The target is the Escherichia coli toxin YhaV: MDFPQRVNGWALYAHPCFQETYDALVAEVEALKGKDPENYQRKAATKLLAVVHKVIEEHITVNPSSPAFRHGKSLGSGKNKDWSRVKFGAGRYRLFFRYSEKEKVIILGWMNDENTLRTYGKKTDAYTVFSKMLKRGHPPADWESLTQETEESH

The starting binder is a nanobody: QLQLVESGGGLVQAGGSMRLSCAASGSSVSKLFGWHRQAPGKQRELVAAISSRGTIYDDSVKGRFTISRDNTKNTVYLQMNSLKVEDTAVYYCARLQYGLLGDGNYWGQGTQVTVSS

The predicted pose of the binder on its target:
Amino acid sequence: MDFPQRVNGWALYAHPCFQETYDALVAEVEALKGKDPENYQRKAATKLLAVVHKVIEEHITVNPSSPAFRHGKSLGSGKNKDWSRVKFGAGRYRLFFRYSEKEKVIILGWMNDENTLRTYGKKTDAYTVFSKMLKRGHPPADWESLTQETEESH
Amino acid sequence: QLQLVESGGGLVQAGGSMRLSCAASGSSVSKLFGWHRQAPGKQRELVAAISSRGTIYDDSVKGRFTISRDNTKNTVYLQMNSLKVEDTAVYYCARLQYGLLGDGNYWGQGTQVTVSS
């Protein structure tokens, strides 16, 4: 999947923080394909990439304002409430995004990956990691800075 | 429009070195890029890939080939050392994008590398 592109009437962008994790997964799948072009689609990395695409195409871009994407207070109350997330992979993964209904723009901000799961364990570690990333401003928490960094990366 | 232009190929003796370049326009080289090769009668195979997180190499080229990039020139490189006759192929630069049907990559036109004994 290339970014930016239009999906279900939304302008879909990837912030560098999401792009880094996404590209690492794509590279792993390309390597698996090179080694075993007949069977690589059965590998865990390939299945995960397929689920990431399904989540984007069939859930996030269909209705980004869905209450199912609200994180409650997992990123802290009041500051980061405008971030949305989707859970997938039997609850092991989260993809964090923001959107603007006025501009019809969705920005994919970050997702945890196998390194995050291995390093930080199995609980709410994705929220803890992302909260720290937002405090450092990478990705920026505010819409204007997030949009600017995302546009500059494309 | 994304455009990828390979250069630097040619004839080299076994044991020699060569550097391939891929000038990109319409996409930053900070995104996922790769080098593939295709020998006559064989399928195109991944040689190396580079992302913001690091590099991946096919086992046949580890320790001999190095993929790199220069963001100021928007160019991806493949440094090939200790070349073998088996490395003879057309080398393609690619913007790597996974399509659900298996091929979403964007390809350059390729550059020939010929390794003579």

The site centres on a YhaV helix carrying E20, D23, V26, A27 and E30, flanked by the target's N-terminus and a second helix bearing L49 and H53. It mixes acidic side chains with nonpolar patches, and the nanobody meets it with all three CDR loops and part of its framework. Residues are numbered sequentially along each chain, not by an antibody scheme. All structures and outcomes here are computed rather than measured, so real binding may differ. Each variant is compared with the template, meaning the best design so far.

Problem: Is the S51→K variant predicted to bind more tightly than the starting template?

Solution: No, far less tightly. S51 in CDR2 only grazes the target's D23, and with lysine there the nanobody has no reliable placement. A positive charge beside an aspartate looks attractive on paper, so the contacts leave this result unexplained.

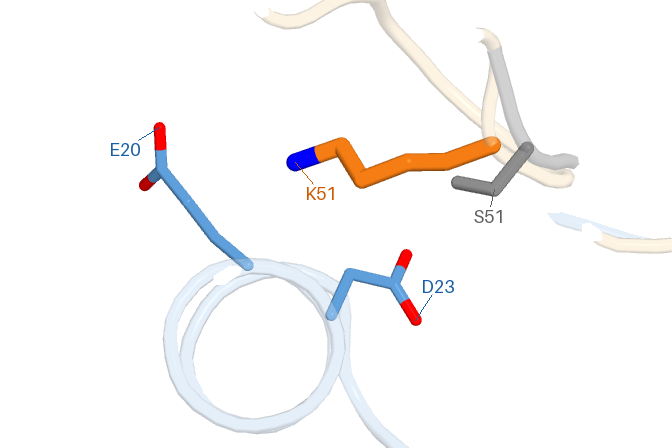
S51→K near target E20 and D23, with the old binder laid onto the new pose, the old side chain gray, the new one orange and target residues blue. Each close-up shows one of several predicted models, with close polar atoms joined by dashes; only those that persist from model to model count as bonds in the text.

Problem: Is Q97→R neutral for predicted binding?

Solution: Yes, it is about neutral, and glutamine stays. Q97 in CDR3 rests against the target's D2. Arginine keeps that contact and adds a salt bridge, but binder Y98 loses target V29 and binder L100 loses target H53. The lost packing may cancel the new charge pair.

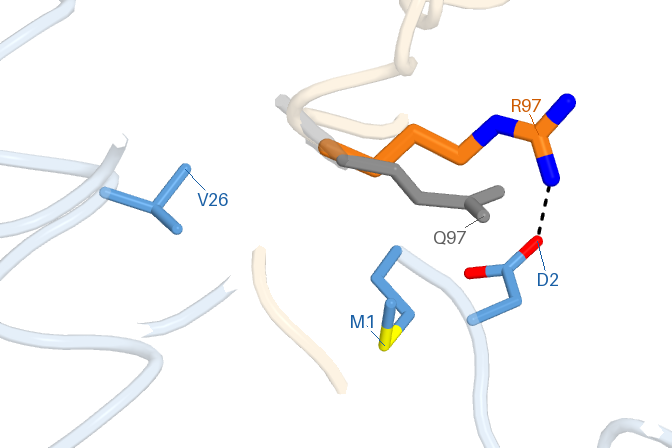
Q97→R with target M1, D2 and V26.

Problem: Should we expect L96→F to boost binding?

Solution: No, expect a steep decline. L96 in CDR3 lies against the target's E30, and with phenylalanine the complex cannot be modelled with confidence. Both side chains are hydrophobic, which suggests that the larger, rigid ring fits poorly here.

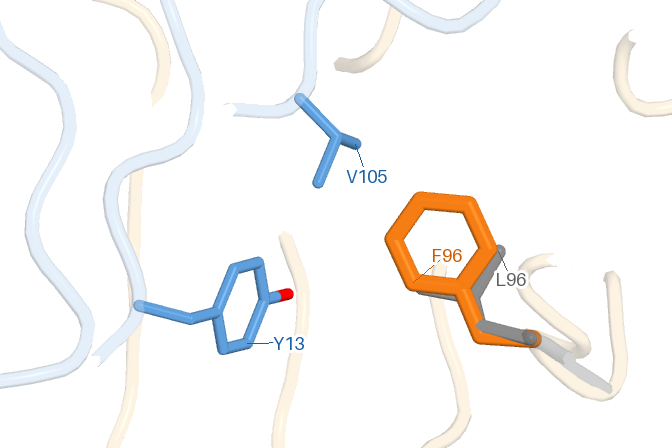
L96→F with target Y13 and V105, the old binder laid onto the new pose.

Problem: Which is predicted to bind more tightly, the I56→Y variant or the template?

Solution: The variant, which becomes the template. Isoleucine at this CDR2 position touches target A27, whereas tyrosine reaches A31, a helical turn farther along. Binder K31 gains a salt bridge to target D2, and binder Q43 and S51 settle against target P37 and D23, although binder L32 leaves target A27. The longer side chain may seat the nanobody better along the helix.

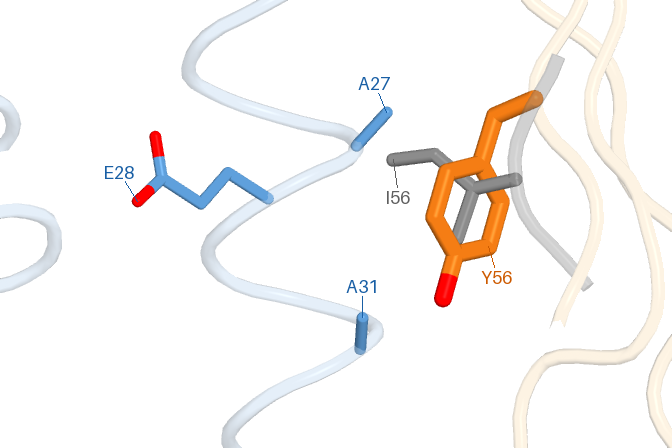
I56→Y with target A27, E28 and A31.

Problem: Can we say that D58→T outperforms the template in modelled binding?

Solution: No, it underperforms. In this template, D58 in CDR2 forms a salt bridge with the target's K35. Uncharged threonine makes no lasting contact. Other contacts shift in both directions, but the missing charge pair is the simplest explanation.

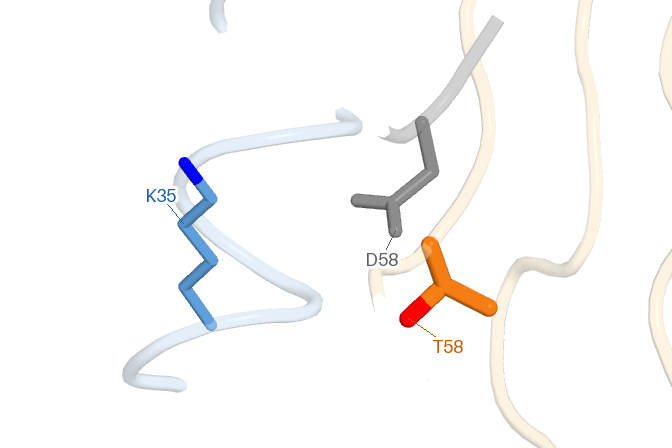
D58→T with target K35.

Problem: Does the L96→N variant bind more tightly than the template in the prediction?

Solution: No, much less tightly. Leucine's contact with target E30 gives way to an uncertain docking. Asparagine is close to leucine in size but polar. Taken with the phenylalanine result, this suggests that the position needs both nonpolar character and a particular shape.

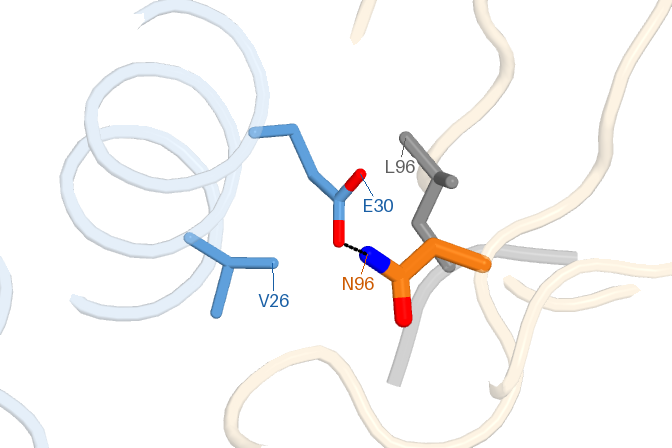
L96→N with target V26 and E30.

Problem: Is L32→K a neutral substitution as far as computed binding goes?

Solution: No, it is strongly detrimental. L32 in CDR1 covers the target's D23 and V26, and the lysine variant finds no dependable binding arrangement. Burying a charge against valine probably costs more than the nearby aspartate can repay.

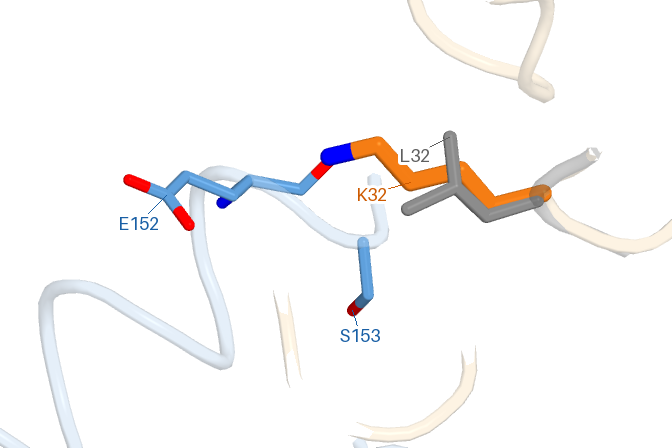
L32→K with target E152 and S153, the old binder laid onto the new pose.

Problem: Would we expect a boost in binding from Q97→D?

Solution: No, a decline is expected. Binder Q97 now makes a backbone-to-backbone hydrogen bond with target M1. Aspartate also bonds to the backbone of M1, but it brings a negative charge near the target's D2. Repulsion is a plausible cause, consistent with arginine being tolerated here.

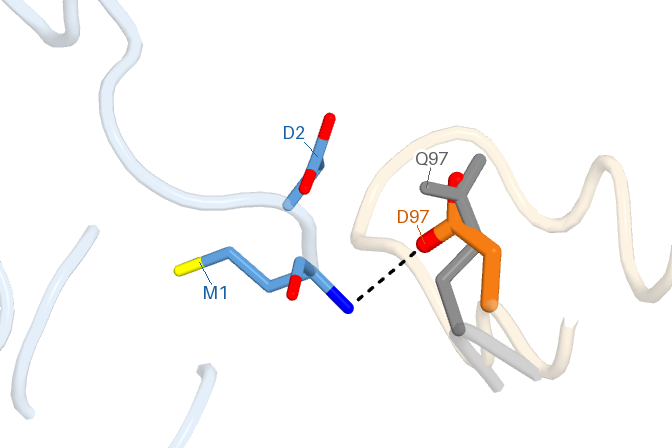
Q97→D with target M1 and D2.

Problem: Between the L32→N variant and the template, which has the tighter predicted binding?

Solution: The template, by a wide margin. Without leucine against target D23 and V26, the nanobody again cannot be placed reliably. A charged and a neutral polar replacement fare alike, which points to a need for hydrophobic surface.

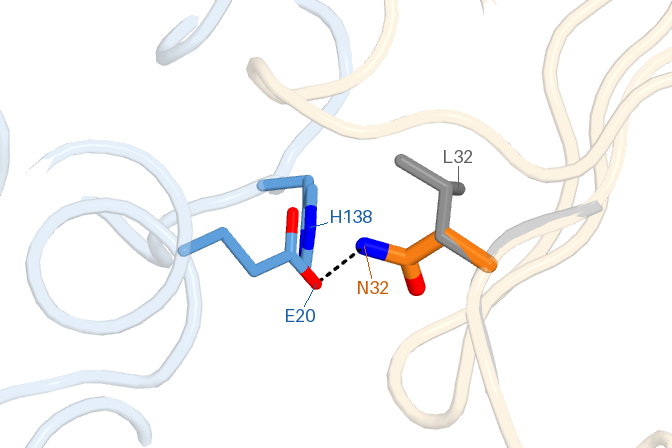
L32→N with target E20 and H138, the old binder laid onto the new pose.

Problem: Is it fair to say that L100→F beats the template in predicted binding?

Solution: No, the two are on par, and leucine stays. L100 in CDR3 leans on target H53, while phenylalanine holds no steady contact. Binder E45 gains a salt bridge to target K35, and the backbone of binder G102 bonds to target K33, perhaps making up the difference.

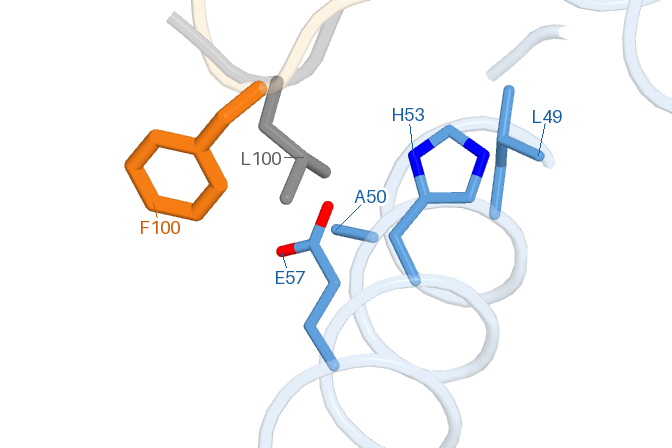
L100→F with target L49, A50, H53 and E57.

Problem: Is the K31→H variant modelled to hold YhaV more tightly than the template does?

Solution: No, less tightly. K31 in CDR1 forms a salt bridge with target D2 and a hydrogen bond to the backbone of target F3. Histidine makes neither and merely brushes target D23 and S153. It is probably too short and too weakly charged to do lysine's job.

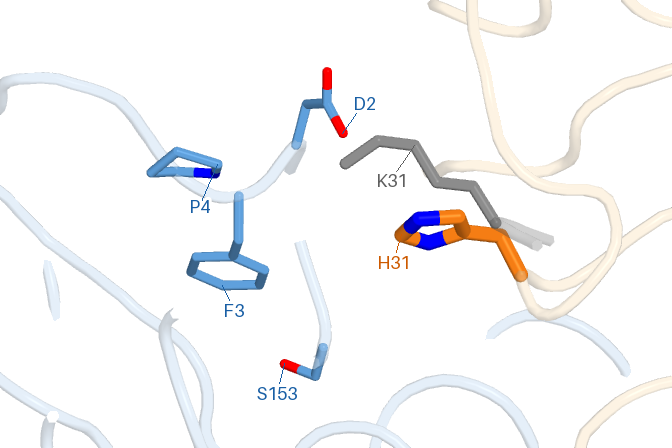
K31→H with target D2, F3, P4 and S153.

Problem: On the template carrying Y56, is Q97→R neutral for predicted binding?

Solution: Yes, it is neutral and is not kept. Arginine trades the backbone bond to target M1 for packing and a salt bridge with target D2. Meanwhile, binder K31 loses its hold on target D2 and F3. The two positive side chains may be competing for one aspartate.

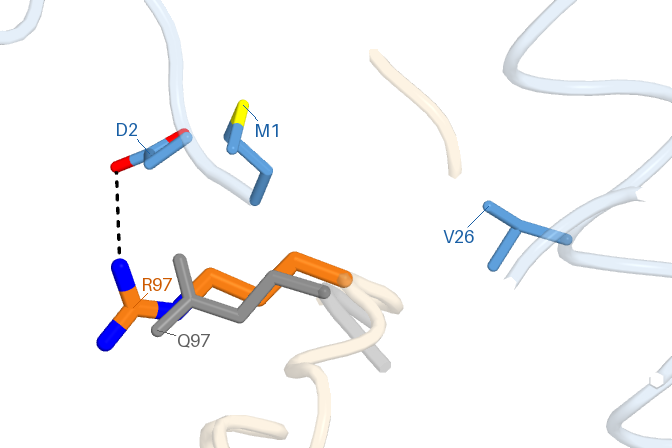
Q97→R with target M1, D2 and V26.

Problem: Should we expect D58→Q to strengthen binding?

Solution: No, expect a large decline. Glutamine can form hydrogen bonds, but it loses the salt bridge to target K35 and finds no stable partner. This supports a need for negative charge here, although the contacts do not explain why glutamine fares worse than threonine.

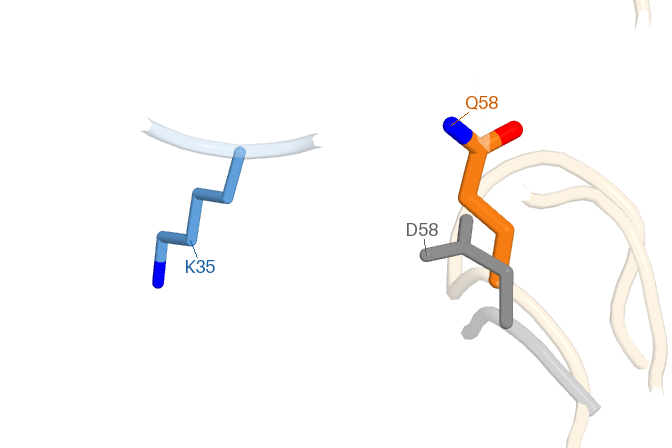
D58→Q with target K35.

Problem: Compare S51→H with the template: which is computed to bind more tightly?

Solution: The template. Binder S51 sits against target D23, and histidine extends that contact to A24, but binder K31 loses its salt bridge to target D2. The ring may gain local contact at the price of disturbing the fit elsewhere.

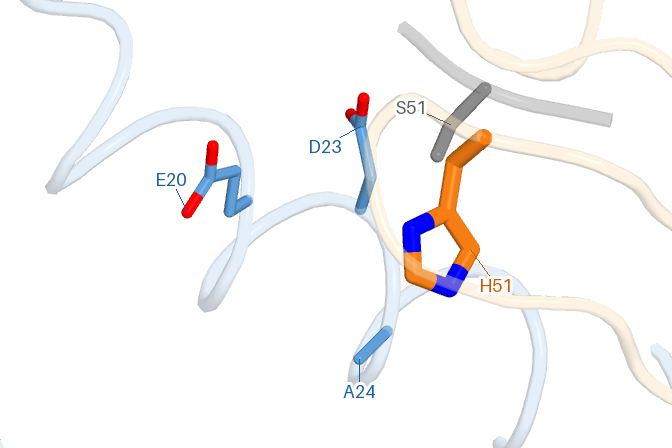
S51→H with target E20, D23 and A24.

Problem: Can we say that S30→N outperforms the template in predicted binding?

Solution: Yes, it does, and N30 joins Y56 in the template. Neither serine nor asparagine at this CDR1 position keeps contact with YhaV. A salt bridge appears between binder D103 and target K33, so the benefit may be indirect, perhaps through the way the loops sit.

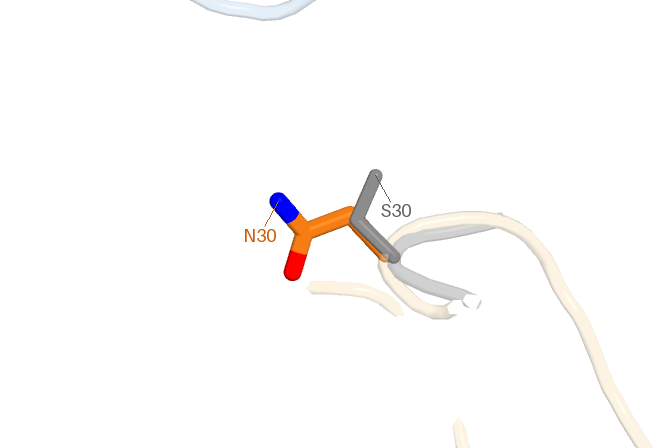
S30→N, with no target residue close enough to be drawn.

Problem: Is the Y98→R variant predicted to bind more tightly than this template?

Solution: No, about as tightly, so tyrosine stays. Y98 in CDR3 pairs its backbone with that of target M1 and lies against target V29 and L49. Arginine keeps M1 and L49, gives up V29, touches target H53 and bonds through its backbone to target Y22. Its long carbon chain may partly stand in for the ring.

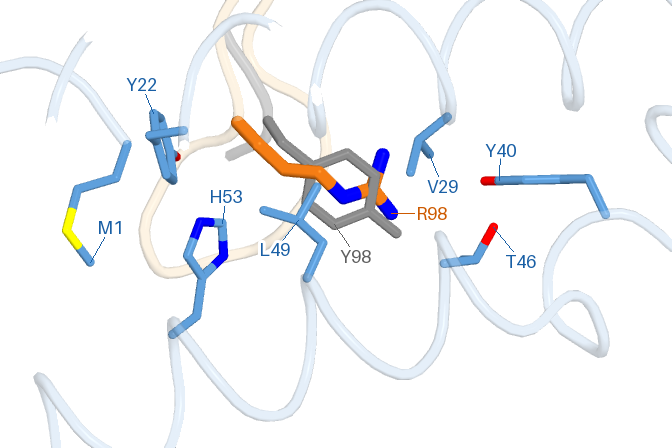
Y98→R with target M1, Y22, V29, L49 and H53 among the residues drawn.

Problem: Is G99→I neutral as far as modelled binding goes?

Solution: No, it is beneficial and is carried forward. G99 in CDR3 scarcely reaches target M1, and isoleucine has no steady contact of its own. However, binder H36 now presses on target E30, and binder Q97 on target M1. Binder D103 loses its bridge to target K33 but also escapes the like charge of target E30. Replacing flexible glycine with a branched residue may favor a better loop shape.

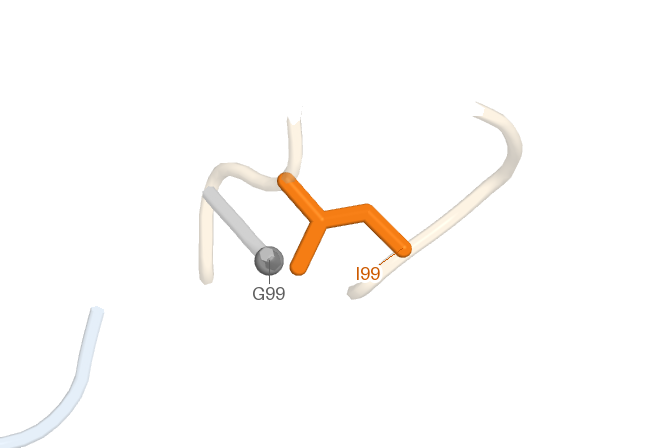
G99→I, with no target residue close enough to be drawn.

Problem: Should we expect S51→L to boost binding?

Solution: No, expect essentially no change, and serine stays. Leucine keeps target D23 and adds A24. Binder E45 and L46 gain contacts with target K35 and A27, while binder Y98 loses target V29. Since leucine is tolerated, bulk alone is unlikely to explain the lysine and histidine results.

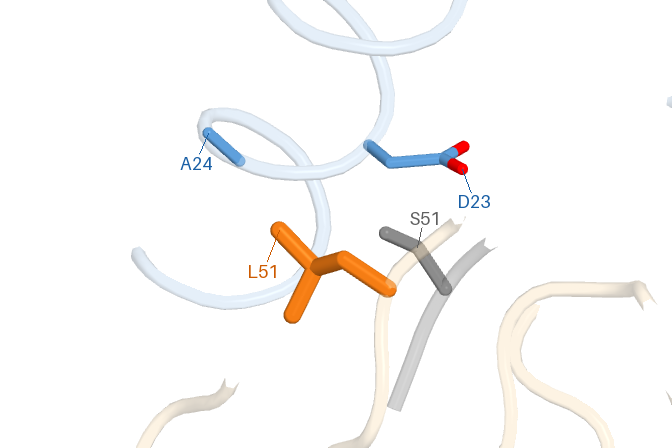
S51→L with target D23 and A24.

The best design overall carries S30→N + I56→Y + G99→I. It has a confidently modelled interface and ranks far above the start in predicted binding.

Its sequence is: QLQLVESGGGLVQAGGSMRLSCAASGSSVNKLFGWHRQAPGKQRELVAAISSRGTYYDDSVKGRFTISRDNTKNTVYLQMNSLKVEDTAVYYCARLQYILLGDGNYWGQGTQVTVSS

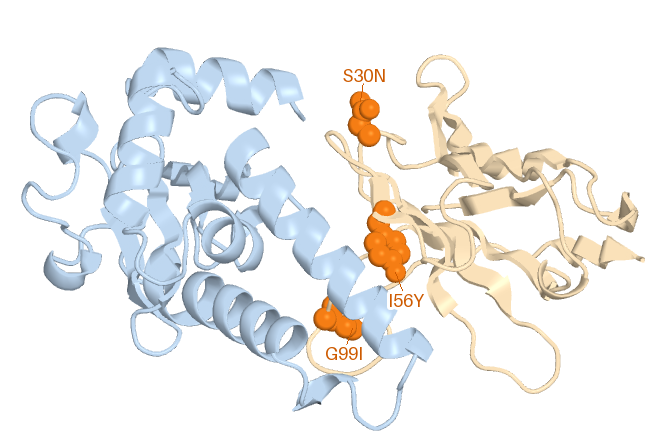
The whole final complex, with YhaV pale blue, the nanobody pale orange and the side chains that differ from the start as orange spheres.

What, then, does YhaV want from a binder? The predictions favor leucines at binder positions 32 and 96, lying along the target helix at D23, V26 and E30. Around them they favor two charged residues, binder K31 toward the target's D2 and F3 and binder D58 opposite the target's K35. Tyrosine at binder position 56 extends the packing to target A31. Binder position 98 pairs its backbone with target M1 and accepts either tyrosine or arginine against target L49. Binder N30 and I99 are favored too, apparently for indirect reasons.

The predictions argue against polar replacements for either leucine, phenylalanine at 96, histidine at 31, a neutral residue at 58, an acid at 97, and lysine or histidine at 51. Although the site is rich in acidic residues, none of the added positive charges improves predicted binding. The favored binder keeps its close nonpolar fit to the helix and places charges where they have a partner of their own.